Biochemist: Which surface of the target does the binder cover?

Structural biologist: The C-terminal stretch of the cell shape determination protein CcmA from unclassified Desulfobacteraceae, where two strand segments flank a short loop. Our sequence may be just one domain of the protein. Every structure and binding effect we discuss is a computer prediction, not a measurement.

Biochemist: Here are the sequences.

Target: MSKKKESKNLSIIDSDLKIEGKLESKGRLVIKGTVRGSIIGETIIIAEGGNVCSDAQVASITIGGSFEGDITASNELIILSTGKCSGKASCKDLVVENGGVLNADVTW

Starting minibinder: HRLRRRLFRHEVEETPSEDGLSLRFNIEAPGGTLRIRFEEDGTLRARIRYRDEDGEEVVEEIEQPRYDPASAASRREFRRRLAALLAAN

Predicted complex (target, then binder):
């Protein structure tokens, strides 16, 4: 009941989905499929195999698949061992895990 | 041997942009984890974590207090410190 603005909701874009447009999520969003457009969210996880090309405004984003575009993360940007991130990013906390690839203009 | 040059393949360079404020990071991290955090006190801190030849976890870091992302000099100094950290490994 009292999880104020941090929603318990989980949304999953499964591997067969291809979406073009604007996505808004107040909870956790897991992307296994393909997304192009814009994202406004809280916690975004791009799974291995996920492919995102967007402008994203989030609190936290974790990349196990592929991201290209602009990220504004108010907290953290994490590139997992299978993750690839390119474009532009701003964040407070950047992590590139063993095996991750980052090719981006980054600001703090 | 405590450090390996192959832990990180990296280039960090000033990106020519309209305002000249960005750092371009071209990083592959095949031997370790890199974390860069901008602290609330204005310090930009970079930390690497890896396993040495004996399998033990090693943590090394650099920091730059009073980091100013709008200052080319501040960005250039951080790039130099970060490059030294990554090149030593």
């Amino acid at each position: 009941m009292s999880k104020k603005k941090e929603s318990k909701n989980l949304s999953i874009i499964d591997s067969d989905l291809k979406i073009e447009g604007k996505l808004e999520s107040k909870g956790r969003l897991v992307i296994k499929g393909t997304v192009r457009g814009s994202i406004i969210g809280e916690t975004i996880i791009i799974a291995e195999g996920g492919n995102v090309c967007s402008d994203a405004q989030v609190a936290s984003i974790t990349i196990g698949g592929s991201f290209e575009g602009d990220i504004t993360a108010s907290n953290e940007l994490i590139i997992l061992s299978t993750g690839k991130c390119s474009g532009k990013a701003s964040c407070k906390d950047l992590v590139v895990e063993n095996g991750g690839v980052l090719n981006a203009d980054v600001t703090w | 041997h405590r450090l390996r040059r192959r832990l990180f393949r990296h280039e960090v360079e000033e990106t020519p942009s309209e305002d000249g404020l960005s750092l371009r990071f071209n990083i592959e991290a095949p031997g370790g984890t890199l974390r860069i955090r901008f602290e609330e006190d204005g310090t930009l801190r970079a930390r690497i974590r890896y396993r040495d030849e004996d399998g033990e976890e090693v943590v090394e870091e650099i920091e730059q207090p009073r980091y100013d992302p709008a200052s080319a000099a501040s960005r250039r100094e951080f790039r130099r410190r970060l490059a030294a950290l990554l090149a030593a490994n």

How do they meet?

Structural biologist: The binder's second strand pairs backbone to backbone with the target's Leu102 to Val106, and its third with Lys92 to Val96. The binder has 89 residues, so any higher number belongs to the target. This design is our initial running best.

Biochemist: Take tyrosine in place of Phe38, on the binder's third strand. The phenylalanine pairs with the backbone of the target's Lys92 and rests against Trp108.

Structural biologist: Computed binding is essentially unchanged, so the running best stays. Tyrosine keeps both contacts, and its hydroxyl finds no target partner.

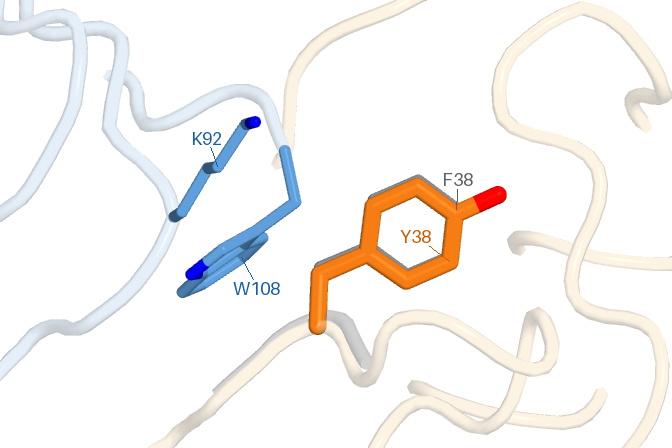
Tyrosine in place of Phe38 near Lys92 and Trp108, with the old side chain gray, the new one orange and target residues blue. Here and below, any dashes link polar atoms that lie close in one sampled model; some don't hold up in repeat predictions, and the text doesn't count them.

Biochemist: What about aspartate in place of Ile27, whose backbone bonds to the target's Leu102 from the second strand?

Structural biologist: Computed binding goes down sharply. Aspartate makes no lasting target contact, the binder shifts, and the strand loses its backbone bonds to Ala104 and Val106 and its salt bridge to Asp105. Replacing a strand-favoring hydrophobe with a charge probably unsettles the whole pairing.

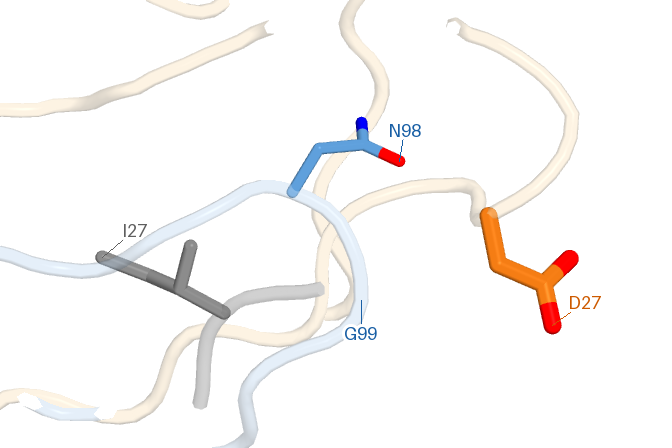
Aspartate in place of Ile27 with the target's Asn98 and Gly99, the old binder overlaid on the new pose.

Biochemist: And phenylalanine in place of Leu34? That third-strand leucine shares a backbone hydrogen bond with the target's Val96.

Structural biologist: There is no real change in computed binding, and leucine stays. The ring keeps the bond and leans on Val96, while contacts around Trp108 reshuffle. It seems an acceptable hydrophobic substitute.

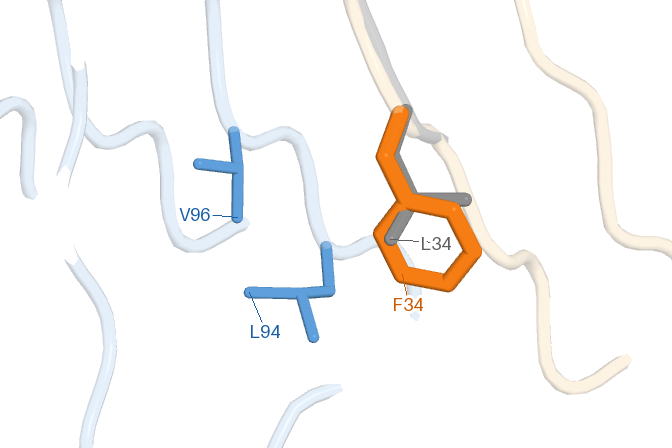
Phenylalanine in place of Leu34, with the target's Leu94 and Val96.

Biochemist: Suppose that same backbone partner of Val96 changes differently, with tryptophan in place of Leu34.

Structural biologist: Computed binding goes down. The backbone bond survives, but the larger ring adds no packing against Val96. It may be too bulky for the space.

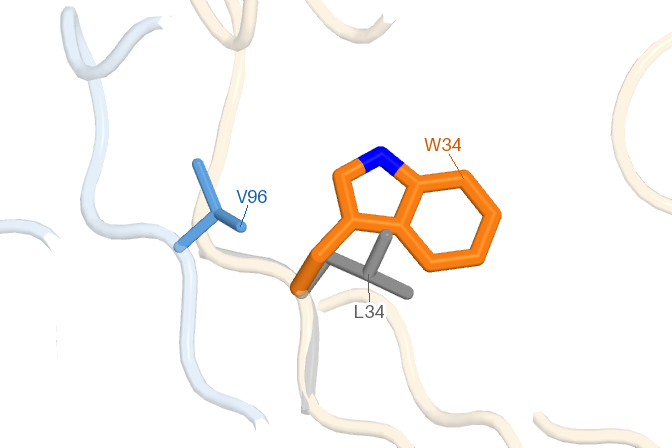
Tryptophan in place of Leu34, beside the target's Val96.

Biochemist: How about aspartate in place of Leu34, again opposite Val96?

Structural biologist: Down goes computed binding, by a wide margin. The prediction cannot place the binder reliably, so there are no contacts to interpret. A carboxylate is plausibly costly in these hydrophobic surroundings.

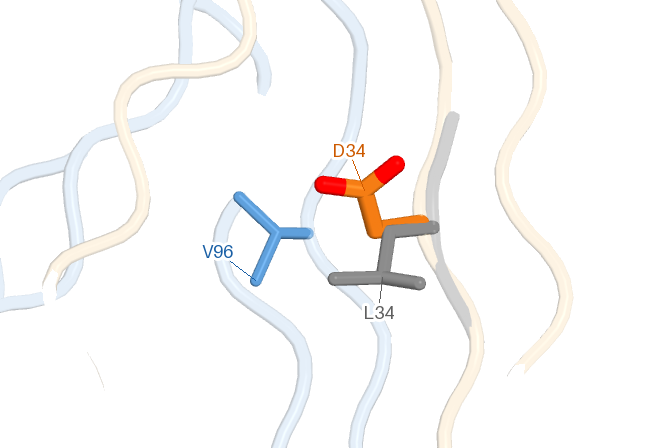
Aspartate in place of Leu34, with the target's Val96.

Biochemist: And arginine in place of Leu34, across from that valine?

Structural biologist: Computed binding goes a long way down. The bond to Val96 remains, but the binder's Ala29 loses its backbone bonds to Gly99 and Gly100. Charge of either sign appears unwelcome here.

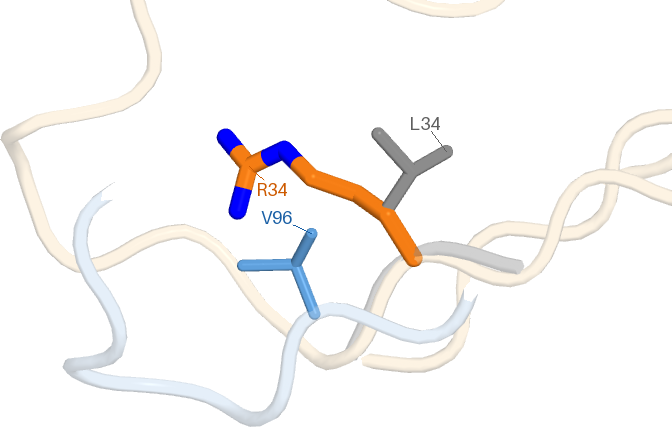
Arginine in place of Leu34, next to the target's Val96.

Biochemist: Consider asparagine in place of Ala29, the second-strand residue bonded to the backbones of the target's Gly99 and Gly100.

Structural biologist: That sends computed binding down. Asparagine keeps the bond to Gly100, but its side chain now touches Gly99 and supplies the hydrogen bond there. That may be a poor exchange for direct backbone pairing, which a small residue allows.

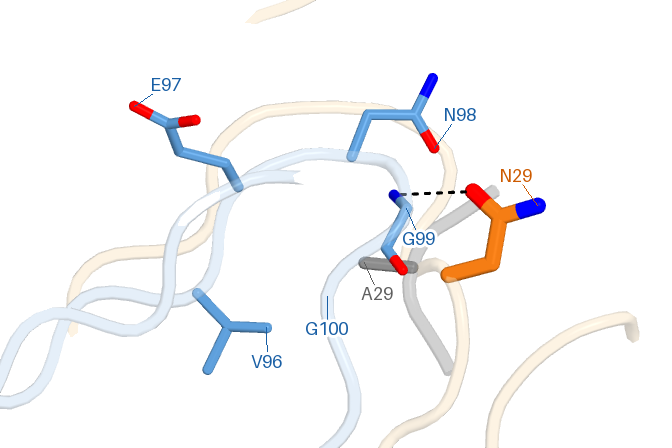
Asparagine in place of Ala29, with the target's Val96 through Gly100.

Biochemist: What happens with leucine in place of Phe25? From the second strand, the ring contacts the target's Leu102, Val106 and Trp108, and the backbone pairs with Ala104.

Structural biologist: Computed binding goes up, and this candidate becomes the running best. Leucine gives up Trp108 and keeps the rest. A smaller, branched hydrophobe may fit more comfortably against Leu102 and Val106.

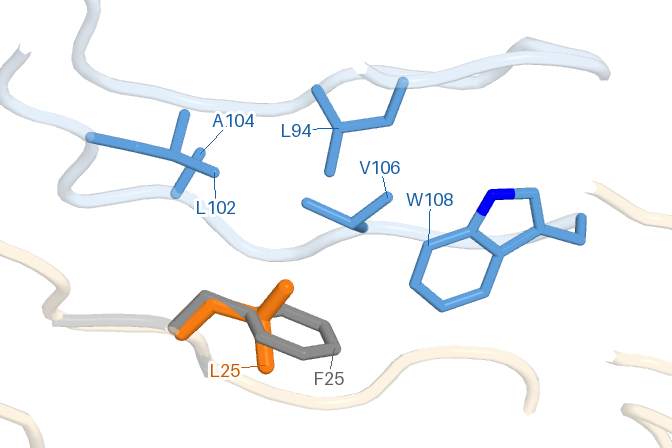
Leucine in place of Phe25, with the target's Leu94, Leu102, Ala104, Val106 and Trp108.

Biochemist: On that background, take isoleucine in place of Pro30, a binder loop residue that only grazes the target's Asn98 and Gly99.

Structural biologist: Up goes computed binding, so the running best now carries Leu25 and Ile30. Isoleucine merely brushes Asn98, which explains little. Farther away, the binder's Leu21 gains packing and a backbone bond with Trp108, and Ser22 moves from Asp105 to Thr107. Removing proline's constraint perhaps lets the strands settle differently.

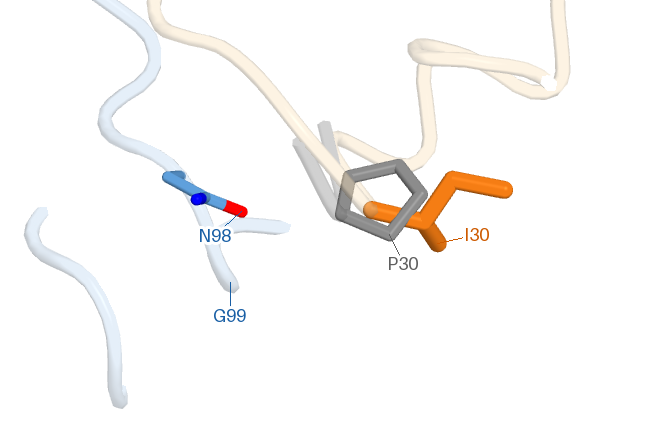
Isoleucine in place of Pro30, near the target's Asn98 and Gly99.

Biochemist: What about leucine in place of Gly32, in the same loop? The glycine bonds to the backbone of the target's Asn98.

Structural biologist: With that edit, computed binding goes down. The bond holds, but the binder's Leu21 lets go of Trp108 and Ser22 leaves Thr107. The turn may need a backbone shape that glycine adopts more easily.

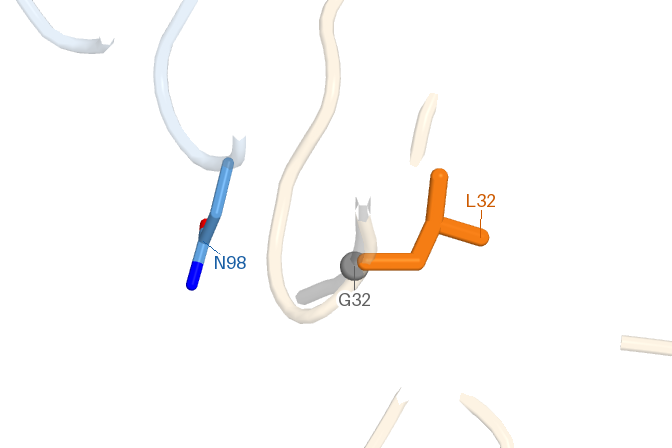
Leucine in place of Gly32, beside the target's Asn98.

Biochemist: And phenylalanine in place of Thr33? This third-strand threonine touches the target's Glu97 and hydrogen-bonds to the backbone of Asn98.

Structural biologist: Computed binding holds level, and threonine stays. The ring lies against Val95 and Glu97 but lacks the hydrogen bond, so the gain and loss may cancel.

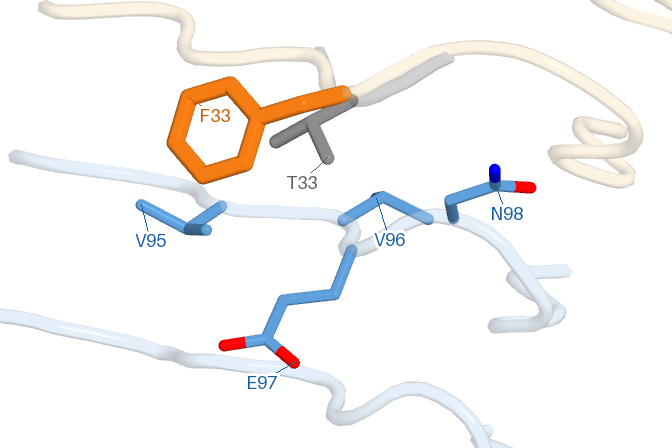
Phenylalanine in place of Thr33, with the target's Val95 through Asn98.

Biochemist: Take glutamine in place of Leu21, the loop residue that rests on the target's Trp108 and pairs with its backbone.

Structural biologist: It makes little difference to computed binding, so we keep leucine. Glutamine preserves both contacts and adds a hydrogen bond to the Trp108 backbone. At this probably exposed edge, that bond may just replace one to water.

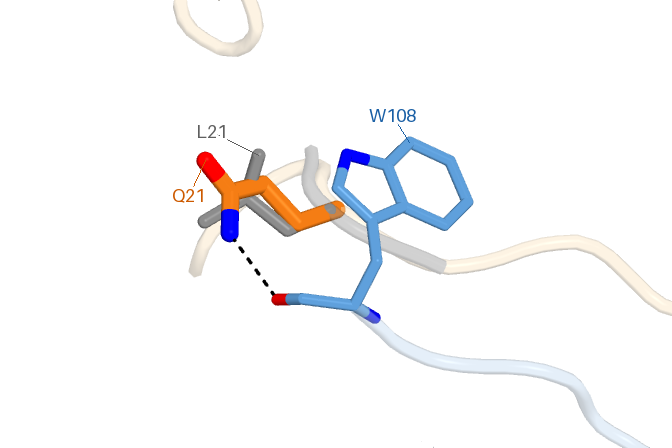
Glutamine in place of Leu21, against the target's Trp108.

Biochemist: How does phenylalanine in place of Leu34 fare on the current running best, where leucine still pairs with Val96?

Structural biologist: Computed binding again stays about where it is, and the edit is not carried forward. The ring keeps the bond and touches Val96, apparently serving no better than leucine.

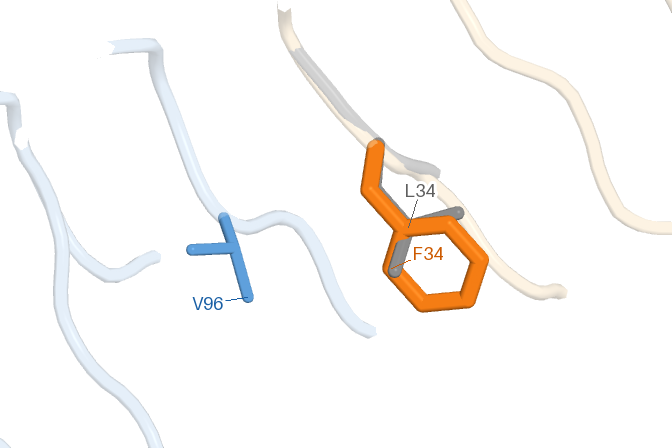
Phenylalanine in place of Leu34, beside the target's Val96.

Biochemist: What of leucine in place of Tyr67, which lies against the target's Trp108 from another binder loop?

Structural biologist: Computed binding goes down. Leucine has no consistent contact with the target, and new contacts from the binder's Arg24 and Glu28 do not compensate. The aromatic ring probably provides the reach needed to cover Trp108.

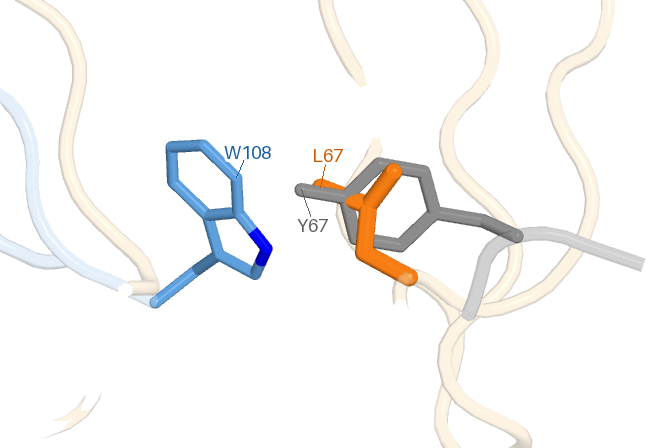
Leucine in place of Tyr67, with the target's Trp108.

Biochemist: And glutamine in place of Arg35? From the third strand, the arginine forms a salt bridge with the target's Asp93 and touches Val95.

Structural biologist: The effect on computed binding is negligible, and arginine stays. Glutamine hydrogen-bonds to Asp93 and still touches Val95, while the binder's Arg37 takes up the salt bridge, which may cushion the loss.

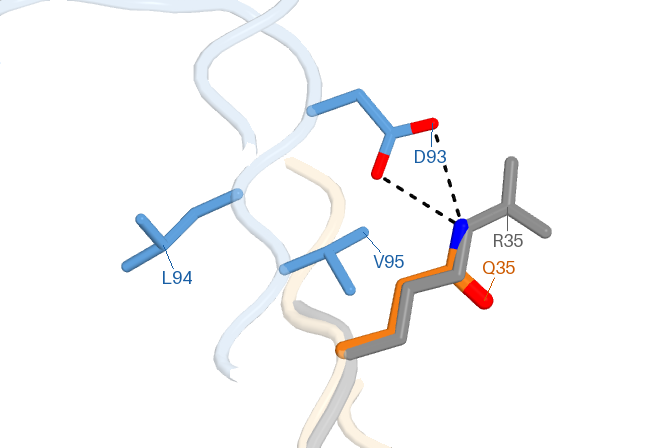
Glutamine in place of Arg35, with the target's Asp93, Leu94 and Val95.

Biochemist: What about arginine in place of Leu34, the backbone partner of Val96, now that Leu25 and Ile30 are present?

Structural biologist: Computed binding goes down steeply. The Val96 bond persists, but the binder loses hydrogen bonds from Leu21 to Trp108 and from Thr33 to Asn98. The losses differ from before, yet the likely cause is again a charge among hydrophobic neighbors.

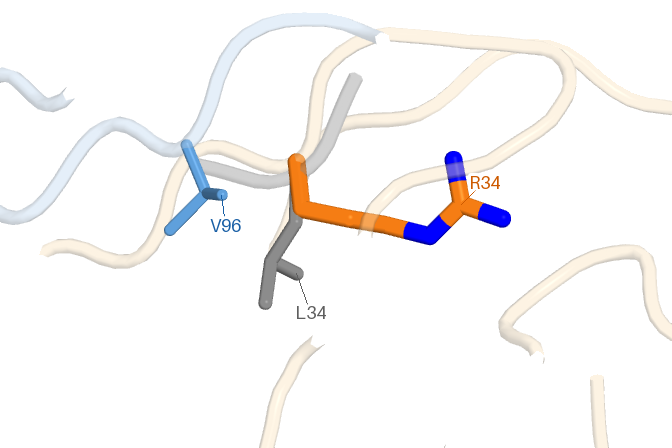
Arginine in place of Leu34, opposite the target's Val96.

Biochemist: Consider methionine in place of Phe38. In the running best, that ring touches the target's Cys91, Lys92, Val106 and Trp108, and the backbone pairs with Lys92.

Structural biologist: Computed binding barely moves, so phenylalanine stays. Methionine keeps only the backbone bond and the Trp108 contact, and the binder's Leu21 shifts from Trp108 to Thr107. The contacts do not explain why this costs so little, though tyrosine also preserves those same two interactions.

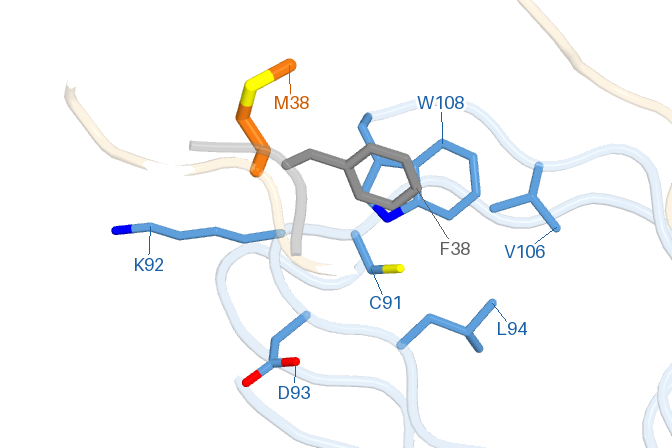
Methionine in place of Phe38, with the target's Cys91 through Leu94, Val106 and Trp108.

Biochemist: So which design comes out best overall?

Structural biologist: The one with leucine in place of Phe25 and isoleucine in place of Pro30. Its computed binding is far above the starting design's, and its interface is predicted with confidence.

Final design: HRLRRRLFRHEVEETPSEDGLSLRLNIEAIGGTLRIRFEEDGTLRARIRYRDEDGEEVVEEIEQPRYDPASAASRREFRRRLAALLAAN

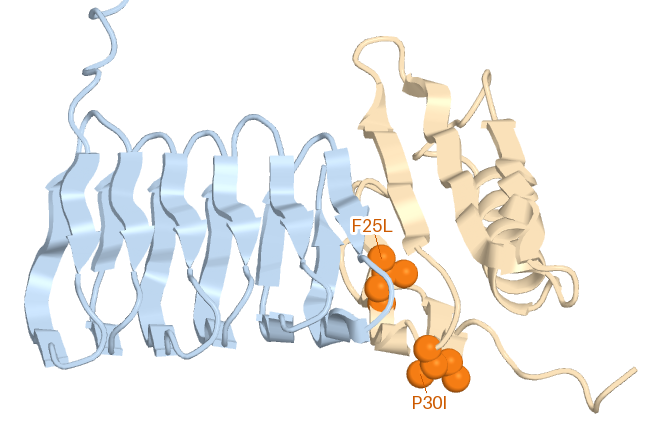
The whole final complex, with the target pale blue, the binder pale orange and the side chains that differ from the start as orange spheres.

Biochemist: What does this target want from a binder?

Structural biologist: The predictions favor continuous backbone pairing on both sides of its loop: binder positions 21, 23, 25, 27 and 29 with Trp108 back to Gly99, and positions 32, 34, 36 and 38 with Asn98 back to Lys92.

Along those strands they favor hydrophobic side chains of moderate size: leucine at 25 against the target's Leu102 and Val106, isoleucine at 27, and leucine or phenylalanine at 34. Around the binder's turn, they prefer alanine at 29, isoleucine over proline at 30, and glycine at 32. The target's Trp108 is best covered with tyrosine at 67, alongside phenylalanine, tyrosine or methionine at 38. Positions 21, 33 and 35 are more forgiving, and arginines at 24 and 35 complement the target's Asp105 and Asp93, although glutamine also serves at 35.

The predictions argue most strongly against aspartate at 27 and either charge at 34. They also disfavor tryptophan at 34, larger residues at 29 and 32, and giving up the ring at 67.